The target is a nuclear transport factor 2 family protein: MDDIQKLVAIEEISNLKARYVRYADAKKWSELAKLFTTEATFEVYDEKDNLLVSMKGQQEIQHAINDNVGAAQPIHHIFSREFDFTSSTTAEAVWSMEDNIMFPEGSEFSSIRGYGHYHDTYEKVDGKWFIQSLKITRVKMEFIK

The starting antibody Fv, with its heavy chain (HC) and light chain (LC) each numbered sequentially: VH: QVQLQESGPGLVKPSETLSLTCTVSGFSDIYYHVHWVRQAPGKGLEWLGVIDFRRERYYNTPFTSRLTISVDTSKNQFSLKLSSVTAADTAVYYCARANVELKVHWGQGTLVTVSS VL: EIVLTQSPDFQSVTPKEKVTITCRASQSISNKFHWYQQKPDQSPKLLIKHVSELVSGIPSRFSGSGSGTDFTLTINSLEAEDAATYYCQQSDDNPVTFGQGTKLEIK

In silico complex, binder last:
Amino acid sequence: MDDIQKLVAIEEISNLKARYVRYADAKKWSELAKLFTTEATFEVYDEKDNLLVSMKGQQEIQHAINDNVGAAQPIHHIFSREFDFTSSTTAEAVWSMEDNIMFPEGSEFSSIRGYGHYHDTYEKVDGKWFIQSLKITRVKMEFIK
Amino acid sequence: QVQLQESGPGLVKPSETLSLTCTVSGFSDIYYHVHWVRQAPGKGLEWLGVIDFRRERYYNTPFTSRLTISVDTSKNQFSLKLSSVTAADTAVYYCARANVELKVHWGQGTLVTVSS
Amino acid sequence: EIVLTQSPDFQSVTPKEKVTITCRASQSISNKFHWYQQKPDQSPKLLIKHVSELVSGIPSRFSGSGSGTDFTLTINSLEAEDAATYYCQQSDDNPVTFGQGTKLEIK
Repeated sequence: MDDIQKLVAIEEISNLKARYVRYADAKKWSELAKLFTTEATFEVYDEKDNLLVSMKGQQEIQHAINDNVGAAQPIHHIFSREFDFTSSTTAEAVWSMEDNIMFPEGSEFSSIRGYGHYHDTYEKVDGKWFIQSLKITRVKMEFIK
Repeated sequence: QVQLQESGPGLVKPSETLSLTCTVSGFSDIYYHVHWVRQAPGKGLEWLGVIDFRRERYYNTPFTSRLTISVDTSKNQFSLKLSSVTAADTAVYYCARANVELKVHWGQGTLVTVSS
Repeated sequence: EIVLTQSPDFQSVTPKEKVTITCRASQSISNKFHWYQQKPDQSPKLLIKHVSELVSGIPSRFSGSGSGTDFTLTINSLEAEDAATYYCQQSDDNPVTFGQGTKLEIK
């Protein structure tokens, strides 16, 4: 890929990731699932590298995230990113991120905050970028009562 | 939708290790606790331990030397091992899962008899 | 360890009457106090969480109240299907503990 093609792809993938966090915060789970490839993977780790969840495929991703969030209100923020294009149709990115899951009254916690990174891979299919894999690693988790 | 199923041998010999698996069907939460609880025939509920949302393990005091709770998240499987069993360990064993909103799902329970 | 003591251990009750079960904690606990129902050969079923919050699908004849060390489960018009053993539970401090149980039977 030439430099212009890379810059355009970075912008397209950045918009894709912006839709991901916006759809998650709006709880638009079916729209969120369509941002992934059909057999995409989604993994979440804690600050000790324990695997907390592993999901495969759009349907599992949609249903598992919906079940996990429930009545809570998620807020996601993404920040700096680093891209590596592994081919003209495949890319990797590391995003700095935080999330805050705010729970209804009477829950064990009022919120859970995570600070860490998205380790994403992307695939271009029929001229459009999709998330092929999403992995969340944690630097710190806060559990607020 | 979410279901828990305990499985393992129904009969265990004294001094051996009781080994159970709790399999979760359906989709799982990220932040949840898995408890193990037992009930001796005709008796009340006795809490054995928990693996919490941070994957930290807490055991009830009488069991700290004999009990191991573990998880394989990729298989949605939770395991209990209780070593050096006696007839006093005869009980129905339950796994139970609770999320942050206190949605609780119990397994059906499995009877384990400790006998020669 | 927080000890939960239920009263009564056993009660035989006429249908449509009001039933009260009490649970006393050995020390003050927060709202992390719950009630379970267990029918013969069944798993425990959560009725009430956080002292007074009725779980979805549980009939409105069940209610809970209390604070500190004294908690109460009330069944306002007993139905035949309510014959079961009832347990209080605290999850405020480890180890998690249950009351010894209260068995309700229908006269």

Every structure and outcome here comes from computational prediction, and none from a binding measurement.

The first candidate, HC V100T, is predicted to be harmful. In CDR-H3, Val100 rests against the target's Phe103, Glu108 and Phe109 and forms a backbone-to-backbone hydrogen bond with Glu108. Threonine keeps that bond and the Phe109 contact but loses the other packing, and neighbouring HC Glu101 also comes off Phe103. The two side chains are similar in shape, so the likely cost is replacing a methyl with a hydroxyl beside aromatic rings. The starting design remains the baseline.

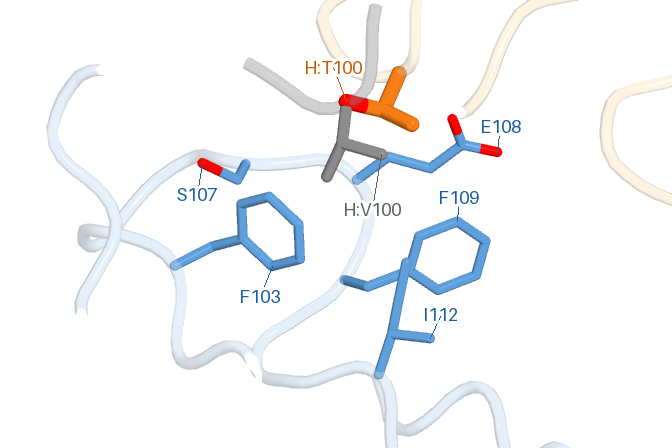
HC V100T, with the old side chain in gray, the new one in orange, and target residues including Phe103, Glu108 and Phe109 in blue. The close-ups each come from a single predicted structure, whose polar contacts are dashed; the description keeps to bonds found in a majority of the models.

In CDR-H1, HC I30A is predicted to be helpful. Isoleucine packs against target Val44, Leu52, Val53 and Asn68, with a backbone hydrogen bond to Asn68, whereas alanine only grazes Leu52 and Val53. Those losses don't explain the gain, though the branched side chain may have been a tight fit. Ala30 joins the baseline.

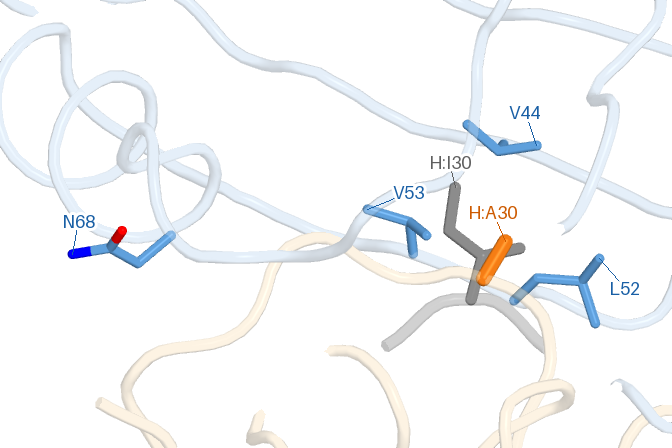
HC I30A beside target Val44, Leu52, Val53 and Asn68.

HC V100R comes out as harmless, about level with the baseline. Arginine retains the packing on target Phe103 and the backbone bond to Glu108, and reaches the backbone of Asn68 and Val69 to make hydrogen bonds. The binder shifts, bringing HC Tyr31 onto target Phe143, while HC Arg55 loses its bond to the backbone of target Leu51 and HC Glu101 loses those to Ala71 and Ala72. Gains and losses seem to cancel, and valine stays.

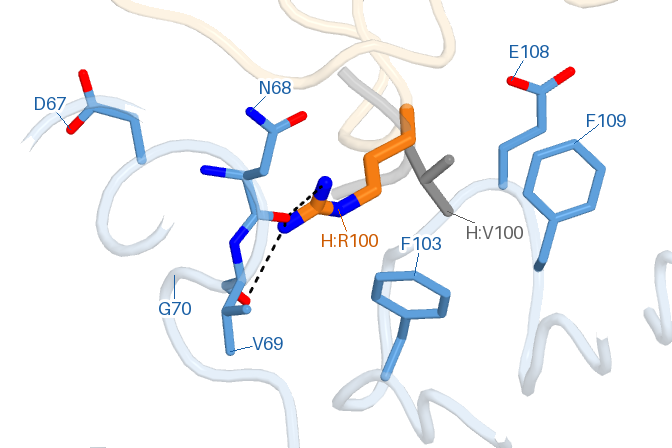
HC V100R with target Asn68, Val69, Phe103 and Glu108.

The CDR-H1 substitution HC S28L is predicted to be harmless. Serine just brushes target Val53 and Ala64, while leucine extends to Met55 and Ile65. These are chemically suitable partners for a hydrophobic side chain, but the added packing brings no clear advantage, so the baseline keeps serine.

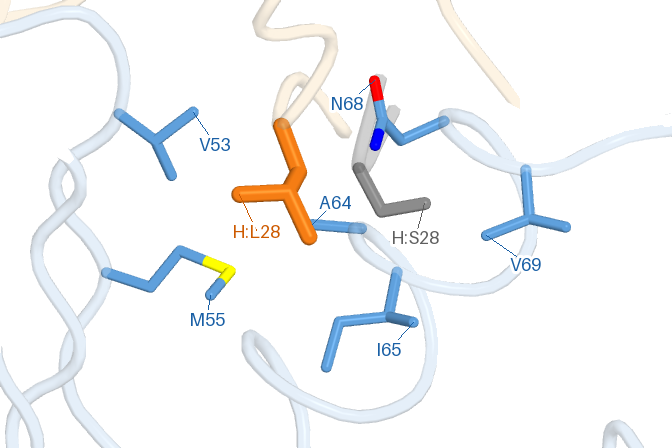
HC S28L among target Val53, Met55, Ala64 and Ile65.

For HC V100F, the predicted effect is harmful. Phenylalanine preserves valine's contacts with target Phe103, Glu108 and Phe109 and adds Ile112, but HC Glu101 loses its hydrogen bond to the backbone of target Ala71. An aromatic patch might seem a natural home for another ring, yet this rigid bulk may be hard to accommodate without disturbing CDR-H3. The substitution is dropped.

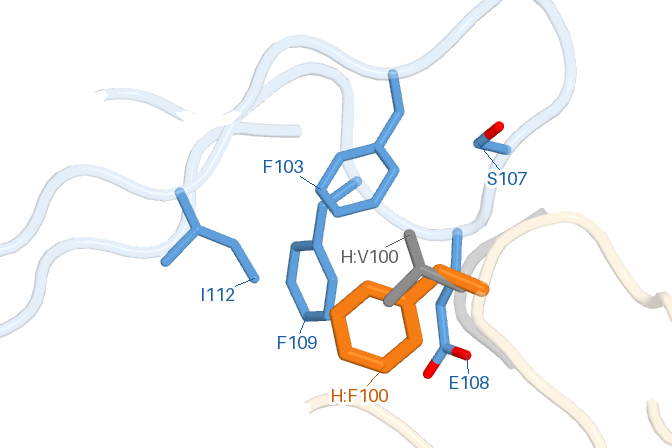
HC V100F near target Phe103, Glu108, Phe109 and Ile112.

At the same position, HC V100Y is predicted to be harmful too. Tyrosine hydrogen bonds to the target backbone at Val69, Ala71 and Ala72 and lies against Phe103 and Pro104, giving up the Glu108 backbone bond and the Phe109 contact. The binder repositions, and the backbone of HC Ser28 gains a bond to target Asn68. Meanwhile, HC Tyr31 leaves target Met141, and HC Glu101 loses target Ala72 and Phe103. The new polar contacts apparently cannot repay the disruption caused by the ring, so Val100 is retained.

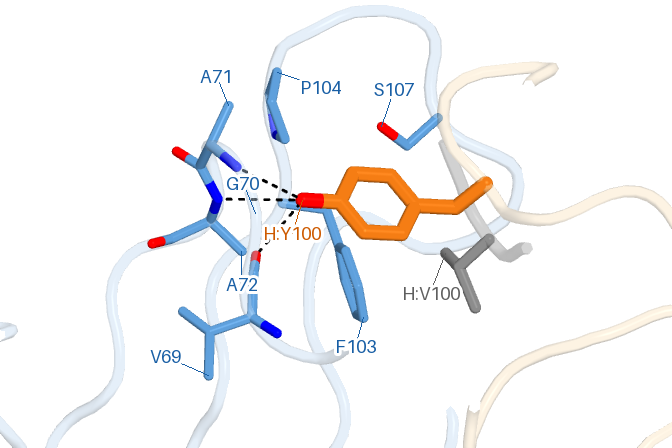
HC V100Y with target Val69, Ala71, Ala72, Phe103 and Pro104.

HC F27M, in CDR-H1, is a harmless change in the prediction. In this baseline, Phe27 makes only glancing contact with target Ala64, and methionine is similarly loose against Ala64 and Asn68. Exchanging one lightly engaged hydrophobic residue for another plausibly changes little. Phenylalanine stays.

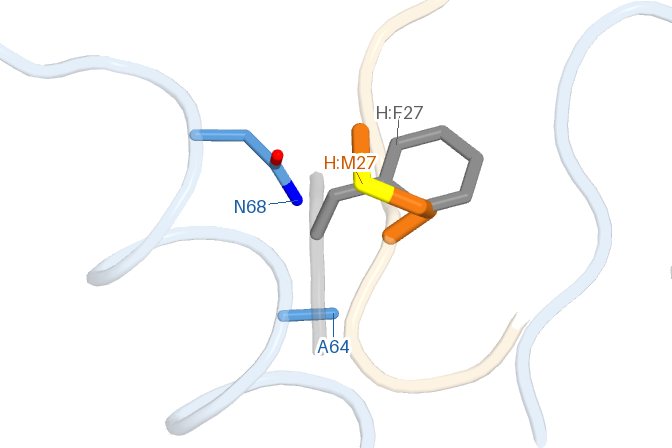
HC F27M beside target Ala64 and Asn68.

The candidate carrying HC S28T is also predicted to be harmless. With its extra methyl, threonine packs against target Val53, which serine only skims. As with leucine, closer contact yields no clear benefit, suggesting that the interface depends little on this side chain. The baseline is unchanged.

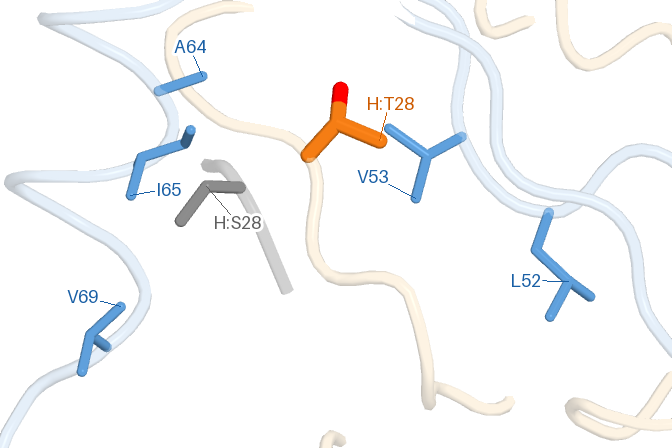
HC S28T near target Leu52, Val53, Ala64 and Ile65.

With HC V100L, the prediction is essentially unchanged, making the substitution harmless. Leucine reproduces valine's packing against target Phe103, Glu108 and Phe109, along with the backbone bond to Glu108. The site seems to accept a larger side chain if it is flexible and still meets Phe103, as both leucine and arginine do. Valine remains in the baseline.

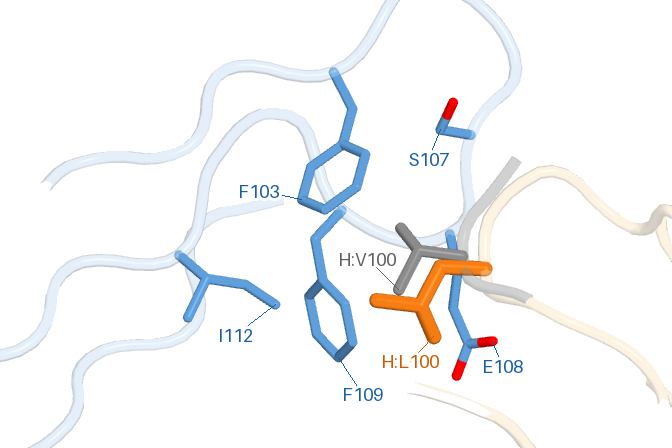
HC V100L with target Phe103, Glu108 and Phe109.

HC Y31T, in CDR-H1, is predicted to be harmful. Tyrosine spans a hydrophobic patch formed by Ile101, Ile112 and Met141 on the target's strands. Threonine manages only faint contact with target Asn68 and Ile112, and is probably too short to cover the surface that the ring buries. Tyrosine is kept.

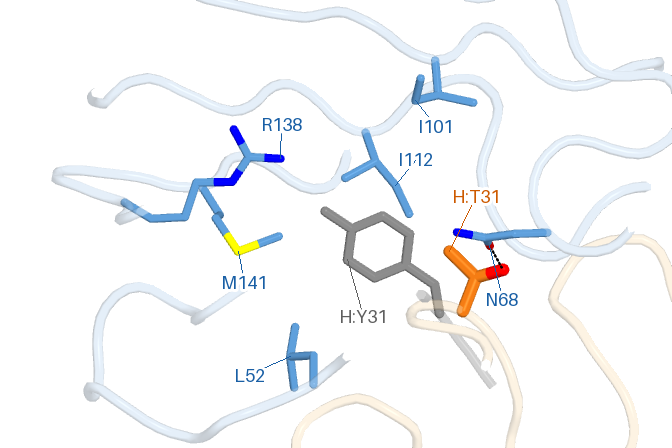
HC Y31T among target Asn68, Ile101, Ile112 and Met141.

In CDR-H2, the predicted effect of HC F53V is helpful. Valine packs against the same target residues as phenylalanine, Phe109 and Phe143. Elsewhere, HC His33 gains packing on target Glu108, while HC Arg55 and HC Glu101 lose hydrogen bonds to the backbone of target Leu51 and Ala71, respectively. One reading is that a compact hydrophobic residue satisfies both rings and lets its neighbours settle, although these mixed changes leave the cause uncertain. HC Val53 is carried forward with Ala30.

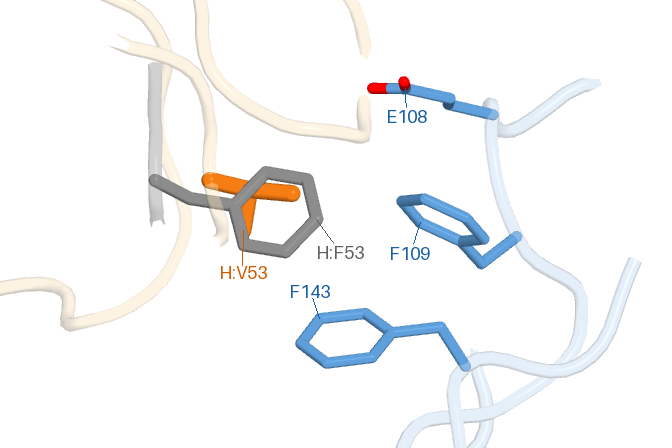
HC F53V beside target Glu108, Phe109 and Phe143.

Against that new baseline, HC V53T is predicted to be harmful. Valine's packing on target Phe109 and Phe143 gives way to marginal contact with those rings and Leu52. The framework residue HC Thr73 also loses contact with the target's own Val53. Since threonine is about the size of valine, polarity is the likely problem: a hydroxyl is costly to remove from water and gains little from phenylalanine neighbours. The baseline keeps valine.

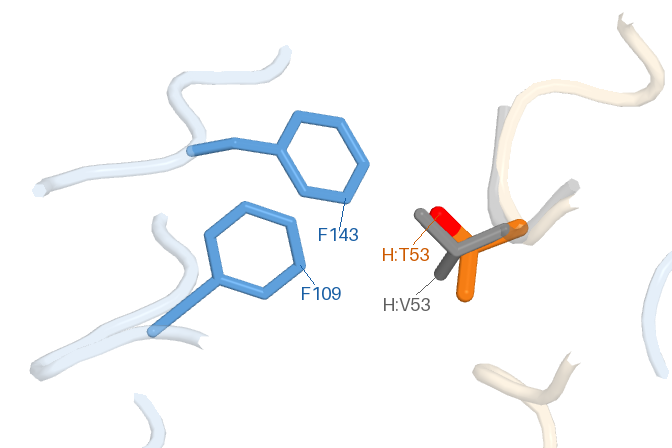
HC V53T with target Phe109 and Phe143.

The CDR-H1 candidate HC D29G is predicted to be helpful. Aspartate leans on target Asn68, whereas glycine makes a backbone hydrogen bond to Asp67, and HC Tyr31 picks up packing on target Ile101 in this comparison. Glycine's flexibility may let the loop present its backbone more favorably, and removing a negative charge near Asp67 could also help. Gly29 enters the baseline.

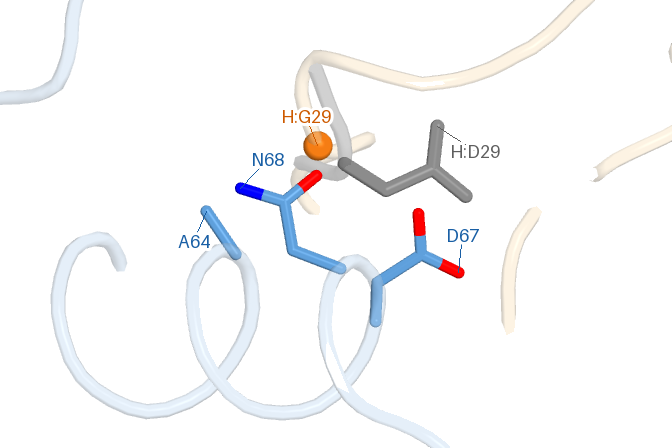
HC D29G near target Ala64, Asp67 and Asn68.

HC Y31E is predicted to be severely harmful. The ring's packing against target Ile101, Ile112 and Met141 disappears, leaving glutamate scarcely in contact with Asn68. HC Phe27 trades target Glu60 and His63 for Asn68, and HC Ala30 loses the backbone bond to Asn68 that it makes in the current baseline. Target Asp67 gains a hydrogen bond from HC Tyr32 and a salt bridge from HC Lys103, but these do not compensate. Like threonine, glutamate fails to cover the hydrophobic patch, and its charge probably makes the mismatch worse. Tyr31 stays.

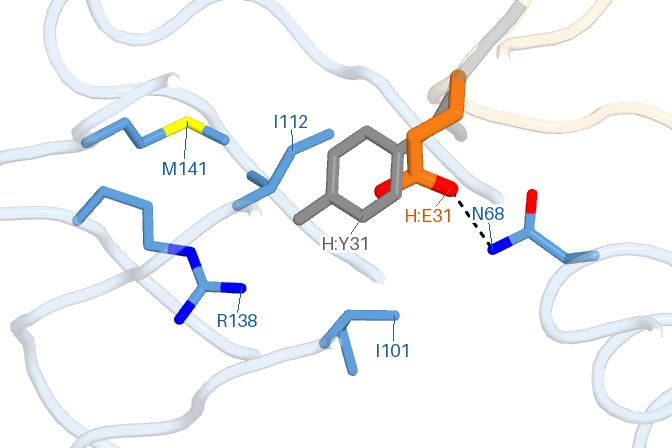
HC Y31E with target Asn68, Ile101, Ile112 and Met141.

The best design combines HC I30A, F53V and D29G with an unchanged LC. Its interface is confidently modelled and is predicted to be far better than that of the starting design.

Its sequence: VH: QVQLQESGPGLVKPSETLSLTCTVSGFSGAYYHVHWVRQAPGKGLEWLGVIDVRRERYYNTPFTSRLTISVDTSKNQFSLKLSSVTAADTAVYYCARANVELKVHWGQGTLVTVSS VL: EIVLTQSPDFQSVTPKEKVTITCRASQSISNKFHWYQQKPDQSPKLLIKHVSELVSGIPSRFSGSGSGTDFTLTINSLEAEDAATYYCQQSDDNPVTFGQGTKLEIK

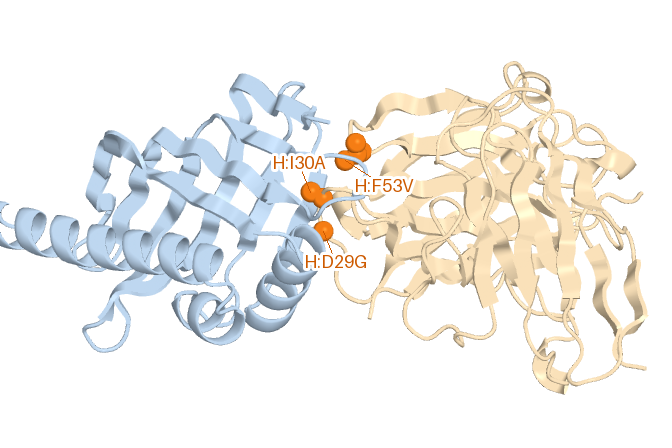
The whole final complex, with the target in pale blue, the binder in pale orange and the side chains that differ from the start as orange spheres.

For this target, the predictions favor hydrophobic side chains sized to their sites. HC position 31 does best with tyrosine's broad ring over target Ile101, Ile112 and Met141. HC position 53 prefers compact, nonpolar valine against target Phe109 and Phe143. HC position 100 suits valine or leucine, packed against target Phe103 and Phe109 with its backbone bonded to Glu108, and also tolerates arginine. At HC positions 29 and 30, small residues are favored, and their backbones bond to target Asp67 and Asn68 in the final model.

Polar contacts surround this core, although no substitution tests them directly. HC Glu56 and Arg97 form salt bridges with target Lys48 and Asp67, respectively. HC His33 hydrogen bonds to target Glu108, while HC Thr73 and Glu101 bond to the target backbone at Leu51 and Ala72.

The predictions argue against short polar or acidic residues at HC position 31, threonine at 53 or 100, and phenylalanine or tyrosine at 100. The substitutions tried at HC positions 27 and 28 offer no gain. Extra contacts alone are a poor guide here, since every helpful substitution makes a side chain smaller while leaving HC Tyr31 and Val100 in place.